A binder for this site on a Burkholderia recombinase has two chemical needs to meet at once. Backbone amides and carbonyls need hydrogen-bond partners to replace water, while the nonpolar side chains around them need close-fitting cover, all within reach of a polar, partly charged rim. The structures and binding changes described here are predictions, and none has been measured.

The target sequence: MFEPRRHHRKGKRTNRGVRAFFRQAEADASPLYLSVVTVAELRRGVDLIRHRGDHSQASALEAWAAMILSGYAPNILPVDVETSQMWGHLRVPDPTHELDKLIAATALINDLTVVTRNVDDFARTGVRRLNPFD

The starting design, an 85-residue minibinder: MEIFVGHDSPTKEATRFAHGQLATKMDQEVFEAFLALIAAAQRGDEEAMREIIENAPLTDEEREVFRQAFEVYKEGMRELRRRRR

Here is the predicted structure of the unmutated complex.
Amino acid sequence: MFEPRRHHRKGKRTNRGVRAFFRQAEADASPLYLSVVTVAELRRGVDLIRHRGDHSQASALEAWAAMILSGYAPNILPVDVETSQMWGHLRVPDPTHELDKLIAATALINDLTVVTRNVDDFARTGVRRLNPFD
Amino acid sequence: MEIFVGHDSPTKEATRFAHGQLATKMDQEVFEAFLALIAAAQRGDEEAMREIIENAPLTDEEREVFRQAFEVYKEGMRELRRRRR
Repeated sequence: MFEPRRHHRKGKRTNRGVRAFFRQAEADASPLYLSVVTVAELRRGVDLIRHRGDHSQASALEAWAAMILSGYAPNILPVDVETSQMWGHLRVPDPTHELDKLIAATALINDLTVVTRNVDDFARTGVRRLNPFD
Repeated sequence: MEIFVGHDSPTKEATRFAHGQLATKMDQEVFEAFLALIAAAQRGDEEAMREIIENAPLTDEEREVFRQAFEVYKEGMRELRRRRR
């Protein structure tokens, strides 16, 4: 979700953990990946802004999203049959948070950690979580 | 926006092996054992892995798949220890 609520000179503090995370991942040669859910959410965000009539903003966000996806292109993880089966299991008995559970299924089958602001959204899936955004 | 991070791991290899063998036959009890095994592998707890495999309510076929996955995991851990010196 795009939220321009973080403002001004405080960006330095909110960026410190994020910069440290990426610096450590680079130092460790730790690969980074995205879910196809992220691709879908970026497209939805752009289309929502455009639907509201903010065409200049939508085009700017779309260009930014294209740069991100191009940089990750070989590391955008698919949802194959095996991931889909795990996703189905995670939605029983509790079907809520279905897209987060798809992200969790992708991470579990690939033994990856989910880097997220919203660690509680993944709490019941068993997936490892990291919040560098605080 | 969620990002994933990770290295190739013995847990990944073993997880994909077991899931590849059982994905279409995995009922809820088998899935719960599978998640418990993944969690144990992620923390390196081989004793817990062995206990889950031998005591969970699994058919003989399912148990054998998880035993084979455990062997995949152990071989991967031996390689990982060699590479770390």

The binder lays a short N-terminal strand between two stretches of target backbone, at target Tyr33 on one side and Thr113 and Val115 on the other. Its first two helices rest on the neighbouring helical surface. Each step makes substitutions in the binder and is compared with the best design so far.

The first step combines p.Lys12Arg, p.His19Phe and p.Val30Ala, and is predicted to stabilize the complex greatly. In the first helix, Arg12 adds a hydrogen bond to target Asn110, which lysine only lay against. Binder His19 touched target Glu82 and Ile109; the larger, nonpolar Phe19 also covers Gln85, Met86 and His89. Position 30 has no steady contact either way. Both the bond and the wider cover may help, but their shares cannot be separated. All three substitutions are carried forward.

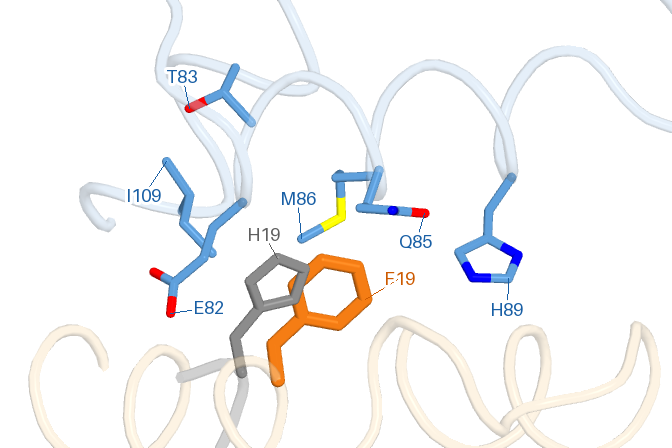
Binder p.His19Phe, with the old side chain gray and the new one orange, among target residues in blue, including Glu82, Met86, His89 and Ile109. The close-ups each come from a single predicted structure, whose polar contacts are dashed; the description keeps to bonds found in a majority of the models.

With p.Met1Leu, p.Thr11Val and p.Met77Glu, the design comes out ahead in the prediction. At the N-terminus, Leu1 keeps methionine's contact with target Thr38 but loses Leu42. Val11 lies against target Asp111 as threonine did, and binder position 77 stays off the interface. Elsewhere, binder Gln28 gains target Pro93 while binder Thr15 loses Ile109. These exchanges do not explain the gain. This becomes the best design so far.

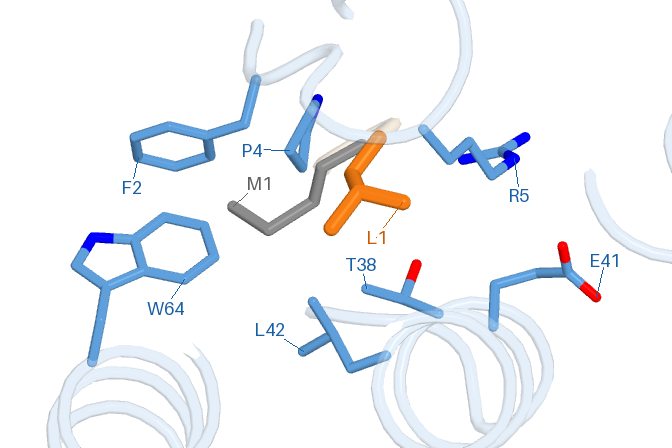
Binder p.Met1Leu near target Thr38, Glu41 and Leu42.

Next come p.Val5Gln, p.Gln28His and p.Thr59Asn, which leave predicted binding about the same. In the strand, Gln5 trades valine's packing on target Thr113 and Val115 for Ser30, keeping Phe21, Leu32 and the backbone bond to Thr113. Its methylene groups probably supply some of the lost nonpolar surface. Binder His28 only grazes target Val92 and Pro93, and position 59 makes no steady contact. Nothing is carried forward.

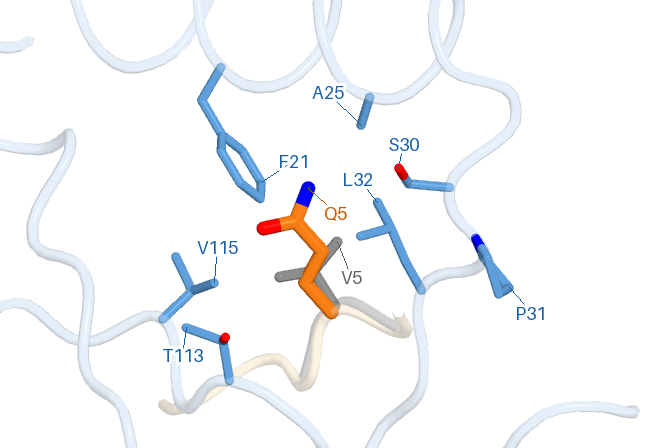
Binder p.Val5Gln with target Phe21, Ser30, Leu32 and Thr113.

The set p.Ser9Ile, p.Phe31Gln and p.Leu35Phe is strongly disfavored by the calculation, which finds no reliable placement for the binder. Isoleucine cannot make the hydrogen bond from binder Ser9 to target Asp111. In the second helix, glutamine replaces a ring that covered target Met86, His89 and Leu90, and binder position 35, previously at the fringe of the interface, grows bulkier. Any of these could contribute, and the set is dropped.

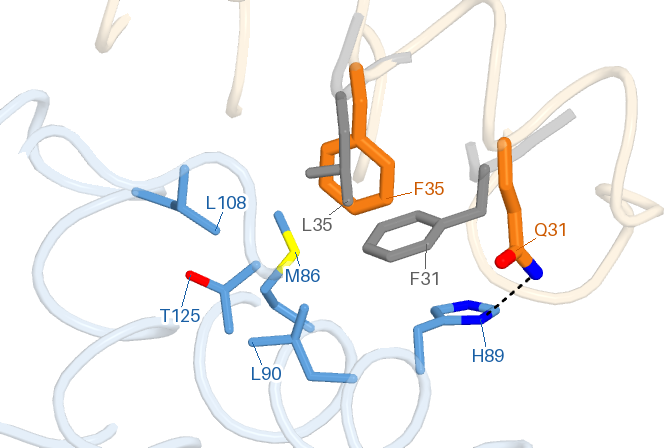
Binder p.Phe31Gln and p.Leu35Phe beside target Met86, His89, Leu90 and Leu108.

Together, p.Leu1Arg, p.Val5Ile and p.Phe31Ala are predicted to destabilize the complex severely, and no trustworthy arrangement emerges. Arginine brings charge next to target Thr38, and isoleucine adds bulk where valine met target Phe21 and Leu32. Alanine is too short to replace the ring of binder Phe31, so exposure of target Met86 and Leu90 is a plausible cause, though not an isolated one.

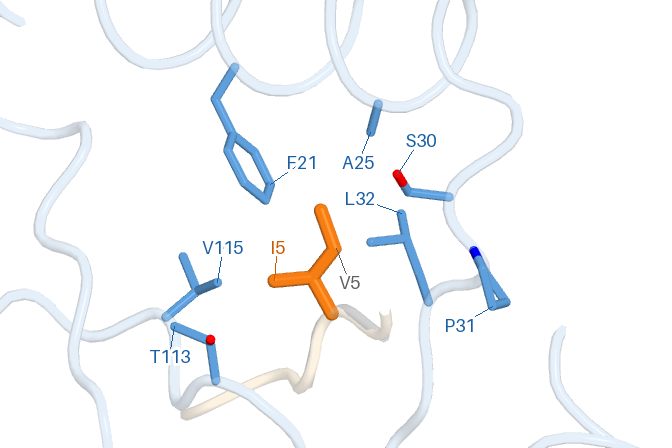
Binder p.Val5Ile among target Phe21, Leu32, Thr113 and Val115.

After p.Ile3Leu, p.Gly6Leu and p.Phe34Tyr, the modelled interface deteriorates sharply. Leu3 keeps the strand's backbone bond to target Val115 but no longer packs against Val115 or Phe21; isoleucine's branch near the backbone may suit both the strand and this surface better. Leu6 adds contacts with target Pro31, Tyr33 and Leu112, while binder Tyr34 loses a faint touch on Met86. Binder His7 and Arg16 also lose hydrogen bonds, so the extra packing comes with losses elsewhere.

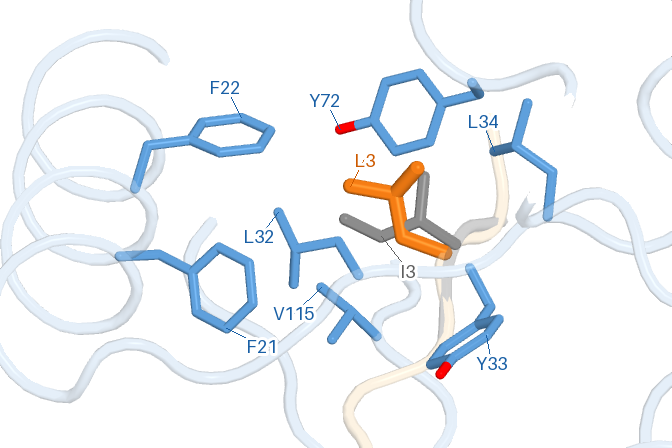
Binder p.Ile3Leu beside target Phe21, Phe22, Leu34 and Val115.

A design carrying p.Glu2Gln, p.Ile3Met and p.Phe4Gly comes out far behind in the prediction. Binder Phe4 had filled a pocket lined by target Tyr33, Leu34, Ser35, Leu77, Ile103, Thr106, Ala107, Leu112 and Val114, and glycine has nothing to put there. All three new residues merely brush the target, and the strand loses its backbone pairing. New salt bridges from binder Arg16 to target Asp80 and Glu82 do not compensate. The emptied pocket is a likely contributor.

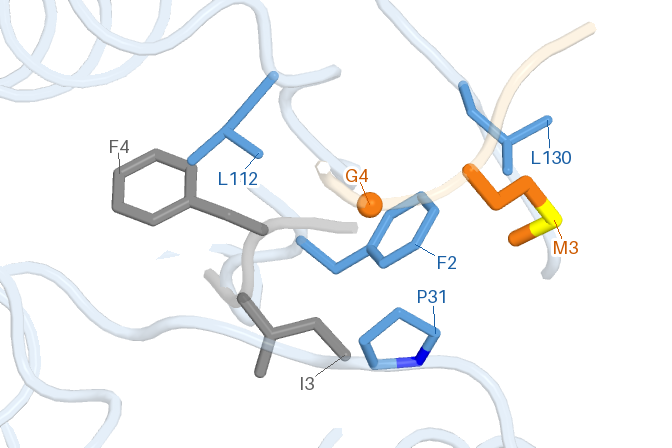
Binder p.Phe4Gly and p.Ile3Met, with the old binder laid onto the new pose, near target Phe2, Pro31, Leu112 and Leu130.

The calculation heavily disfavors p.Glu2Phe, p.Arg16Gln and p.Ile38Met, leaving the binder's position uncertain. Binder Glu2 had packed against target Ile103, Val114 and Phe122 while hydrogen-bonding to Thr116, a bond phenylalanine's side chain cannot make. Glutamine is shorter than binder Arg16 and may miss its partners, target Asn110 and the Ile109 backbone. Binder Ile38 had only skimmed target Leu108.

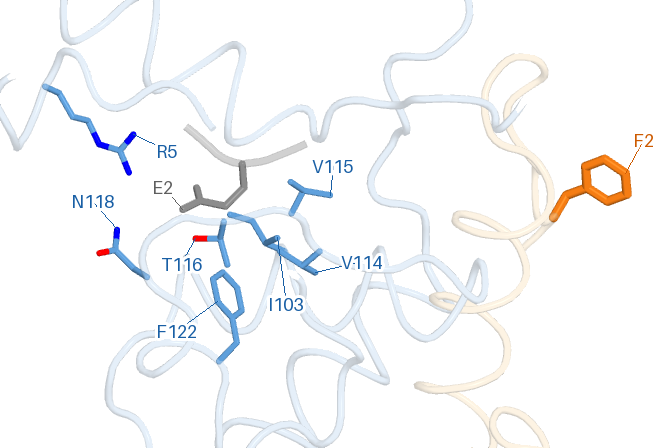
Binder p.Glu2Phe, laid onto the earlier design's pose, near target Ile103, Val114, Thr116 and Phe122.

With p.Glu2Asp, p.Val5Thr and p.Gly20Asn, the prediction again puts the design far behind. Asp2 retains the hydrogen bonds to target Thr38 and Thr116 but, one methylene shorter, loses Val114 and Phe122 and sits near the like charge of target Asp100. Binder Thr5 gives up target Leu32 and bonds to the Pro31 backbone, while binder Gly6 loses its own bond there. Position 20 still just brushes target Glu82. Keeping the charge at binder position 2 may not suffice without the reach.

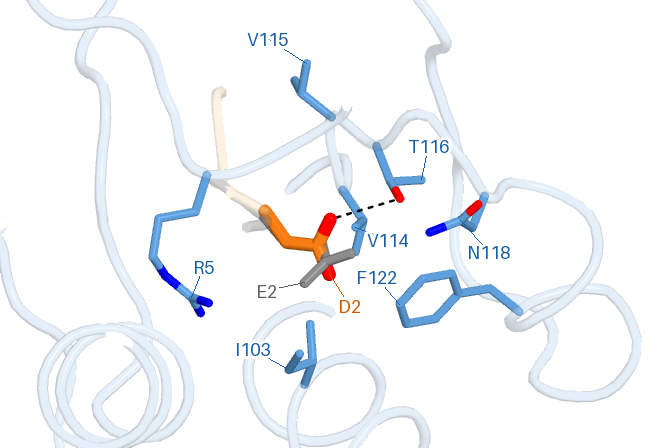
Binder p.Glu2Asp with target Ile103, Val114, Thr116 and Phe122.

The combination p.Phe4Leu, p.Val5Gln and p.Gln28His is predicted to destabilize the complex. Leu4 keeps its backbone bond to target Tyr33 but loses Leu34, Ser35, Leu77, Ile103 and Ala107 in the pocket. Binder Gln5 sits as it did in the third step, and His28 bonds to the backbone of target Val92. Since those two substitutions appeared in that neutral step, an underfilled pocket is the likeliest explanation.

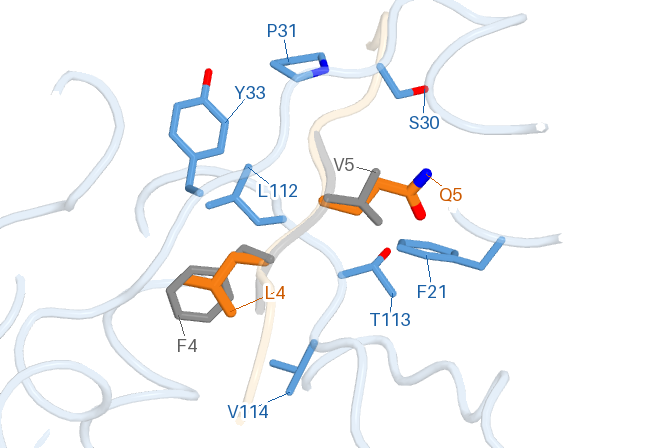
Binder p.Phe4Leu and p.Val5Gln with target Phe21, Tyr33, Leu112 and Val114.

Introducing p.Val5Thr, p.Arg16Met and p.Phe31Gly is strongly disfavored, with no dependable model of the complex. Threonine puts a hydroxyl into the strand near target Leu32, methionine cannot donate arginine's hydrogen bonds to target Ile109 and Asn110, and glycine removes the ring over target Met86 and Leu90. Glycine also tends to loosen helices, so the binder's own fold may suffer.

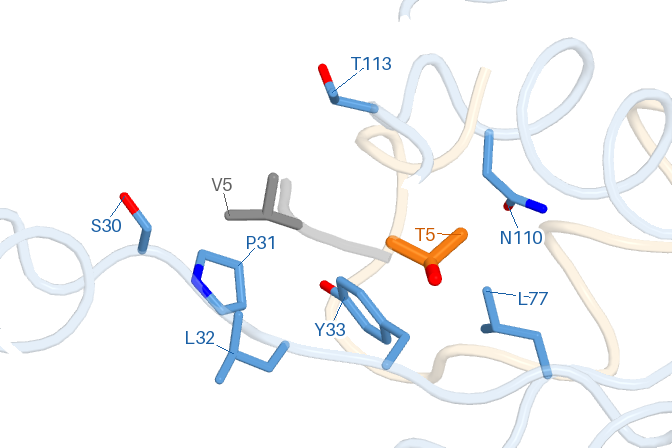
Binder p.Val5Thr, laid onto the earlier design's pose, near target Pro31, Leu32 and Thr113.

For p.Val5Gln, p.Phe19His and p.Gln28His, the calculation shows essentially no change. Gln5 again keeps target Phe21 and Leu32, and binder His28 barely reaches Val92 and Pro93. Binder His19 loses target His89 but hydrogen-bonds to Glu82 and still covers Gln85, Met86 and Ile109. Either ring seems workable here, which cautions against crediting the first step's gain to phenylalanine alone. The best design so far stays in place.

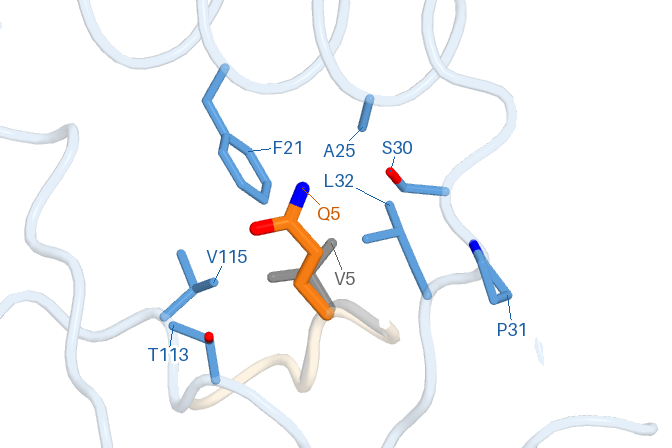
Binder p.Val5Gln beside target Phe21, Leu32 and Thr113.

The modelled interface deteriorates with p.Leu1Pro, p.Phe4Met and p.Gln28Met. Binder Pro1 moves from target Thr38 to target Phe2, and Met28 keeps the contact with target Pro93. Binder Met4 touches much of its pocket but misses target Leu77 and Ile103. A flexible chain probably fills this space less completely than a flat ring, although the shifted N-terminus may share the cost.

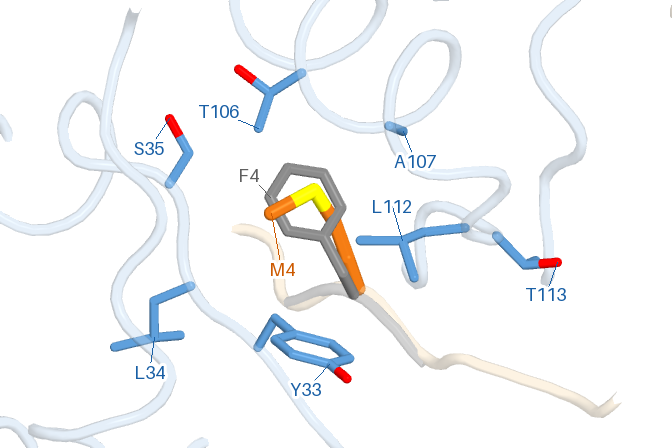
Binder p.Phe4Met among target Tyr33, Leu34, Thr106, Ala107 and Leu112.

Combining p.Ile3Phe, p.Arg12Tyr and p.Phe19Val is predicted to destabilize the complex greatly. Binder Phe3 keeps isoleucine's partners and adds target Leu32, and Tyr12 lies against target Asn110 and Asp111 as arginine did, though without its charge. The visible losses are along the first helix: the small Val19 gives up target Gln85, Met86 and His89, and binder Arg16 loses its hydrogen bonds. These may outweigh the added strand contact.

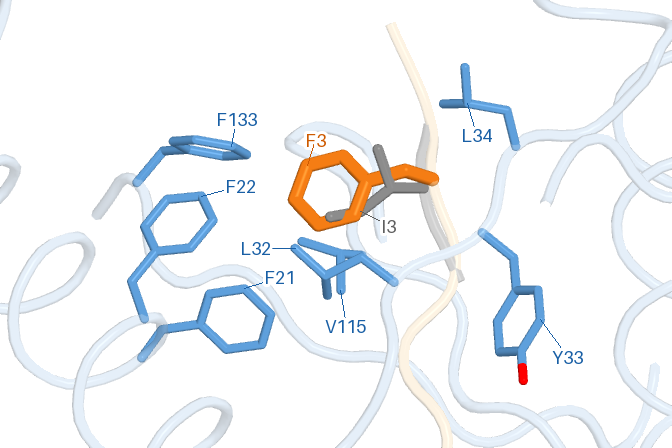
Binder p.Ile3Phe with target Phe21, Phe22, Leu32, Leu34 and Val115.

The step with p.Phe4Val, p.Arg12His and p.Leu35Ile comes out far behind, yielding no credible bound position. Valine is much smaller than the ring that reached target Leu77 and Ile103. Histidine offers less length and charge than binder Arg12 beside target Asp111, and isoleucine is less suited to the binder's second helix than leucine. Their effects cannot be told apart.

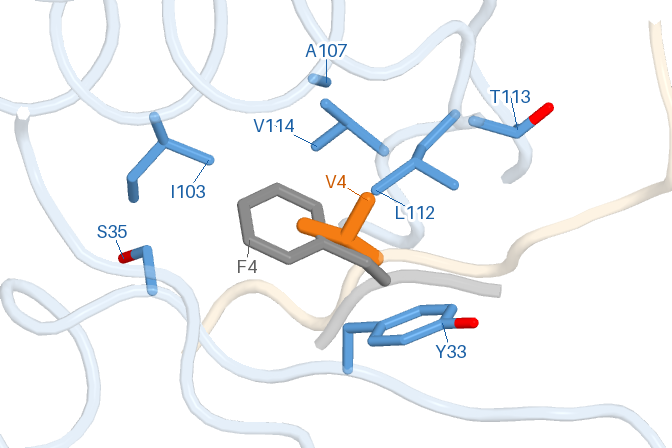
Binder p.Phe4Val near target Tyr33, Ile103, Ala107, Leu112 and Val114.

A large predicted destabilization follows p.Leu1Lys, p.Arg12Met and p.Leu35Val, and the binder again cannot be placed reliably. Lysine adds charge near target Thr38, while methionine removes it near target Asp111. Binder Leu35 had scarcely touched the target, yet every set that replaces it has fared this way. It might support the binder's fold, but the contacts do not settle the cause.

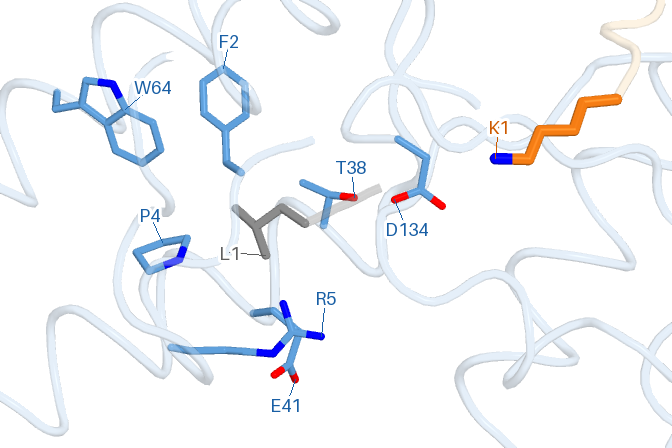
Binder p.Leu1Lys, laid onto the earlier design's pose, near target Arg5, Thr38 and Glu41.

The substitutions p.His7Asn, p.Arg16Tyr and p.Gln28Leu are heavily disfavored by the calculation, and the binding geometry is unresolved. In the loop after the strand, binder His7 had rested on target Asp111 and bonded to Arg128, while binder Gln28 lay on target Pro93. Tyrosine probably cannot reproduce the flexible reach of binder Arg16 to target Ile109 and Asn110, consistent with the sets carrying glutamine or methionine there.

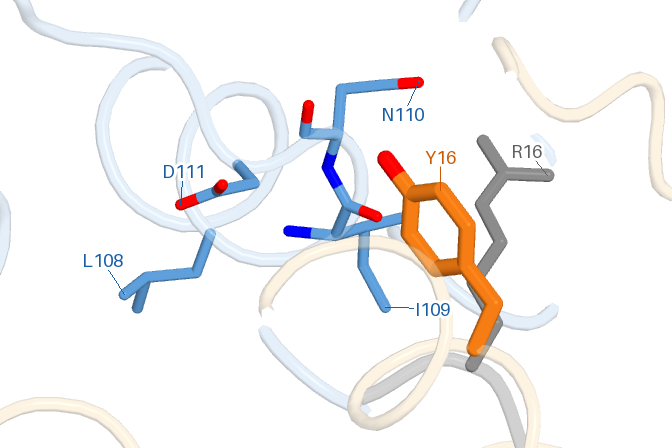
Binder p.Arg16Tyr, laid onto the earlier design's pose, beside target Ile109, Asn110 and Asp111.

With p.Phe4Val, p.Val5Ser and p.Gln42His, the modelled interface deteriorates markedly. The strand keeps its backbone bonds to target Tyr33 and Thr113, but binder Val4 loses much of the pocket, including target Leu77, Ile103 and Ala107, and Ser5 loses all its packing. Binder His42 bonds to target Arg128 in place of Asp111, while binder His7 loses its bond to Arg128. Backbone pairing appears insufficient without side chains to cover the surrounding surface.

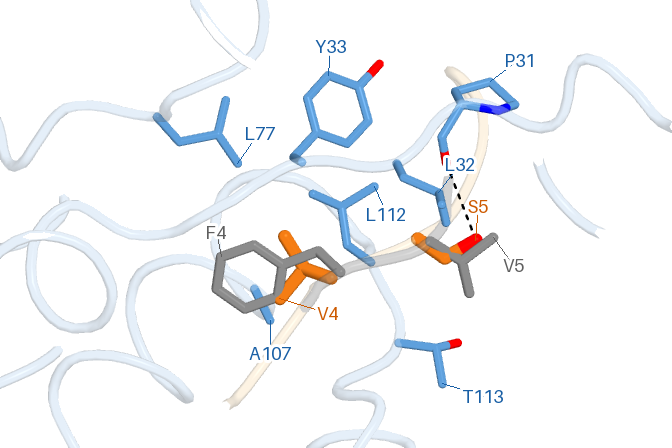
Binder p.Phe4Val and p.Val5Ser with target Leu32, Tyr33, Leu112 and Thr113.

The best design overall comes from the second step and carries p.Met1Leu, p.Thr11Val, p.Lys12Arg, p.His19Phe, p.Val30Ala and p.Met77Glu. It is far ahead of the start in the prediction, and its interface is modelled with confidence.

Its sequence: LEIFVGHDSPVREATRFAFGQLATKMDQEAFEAFLALIAAAQRGDEEAMREIIENAPLTDEEREVFRQAFEVYKEGERELRRRRR

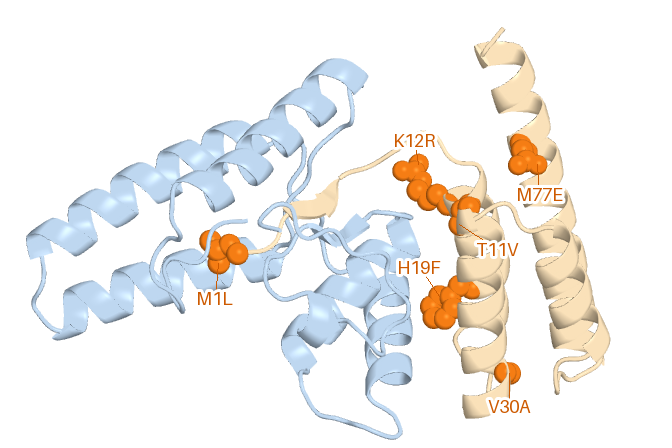
The final complex, with the target pale blue, the binder pale orange and side chains that differ from the start as orange spheres.

The predictions favor a binder strand paired with the target backbone and closely packed on both faces. The clearest preference is for binder Phe4 in the pocket reaching target Leu77 and Ile103, where every smaller or more flexible replacement accompanies a predicted loss. Beside it, they favor the length and hydrogen bonding of binder Glu2 at target Thr116, and the branched Ile3 against target Phe21 and Val115. Binder position 5 accepts valine or glutamine, both of which cover target Phe21 and Leu32.

Along the binder's helices, the calculation favors arginines at 12 and 16 facing target Ile109, Asn110 and Asp111, a phenylalanine or histidine ring at 19 over target Met86 and Ile109, and phenylalanine at 31 over target Met86, His89 and Leu90. Because substitutions came in groups, these preferences are inferences. They argue against shrinking the binder's rings, removing those arginines, or assuming that an added contact or a lightly touching residue such as binder Leu35 offers a safe change.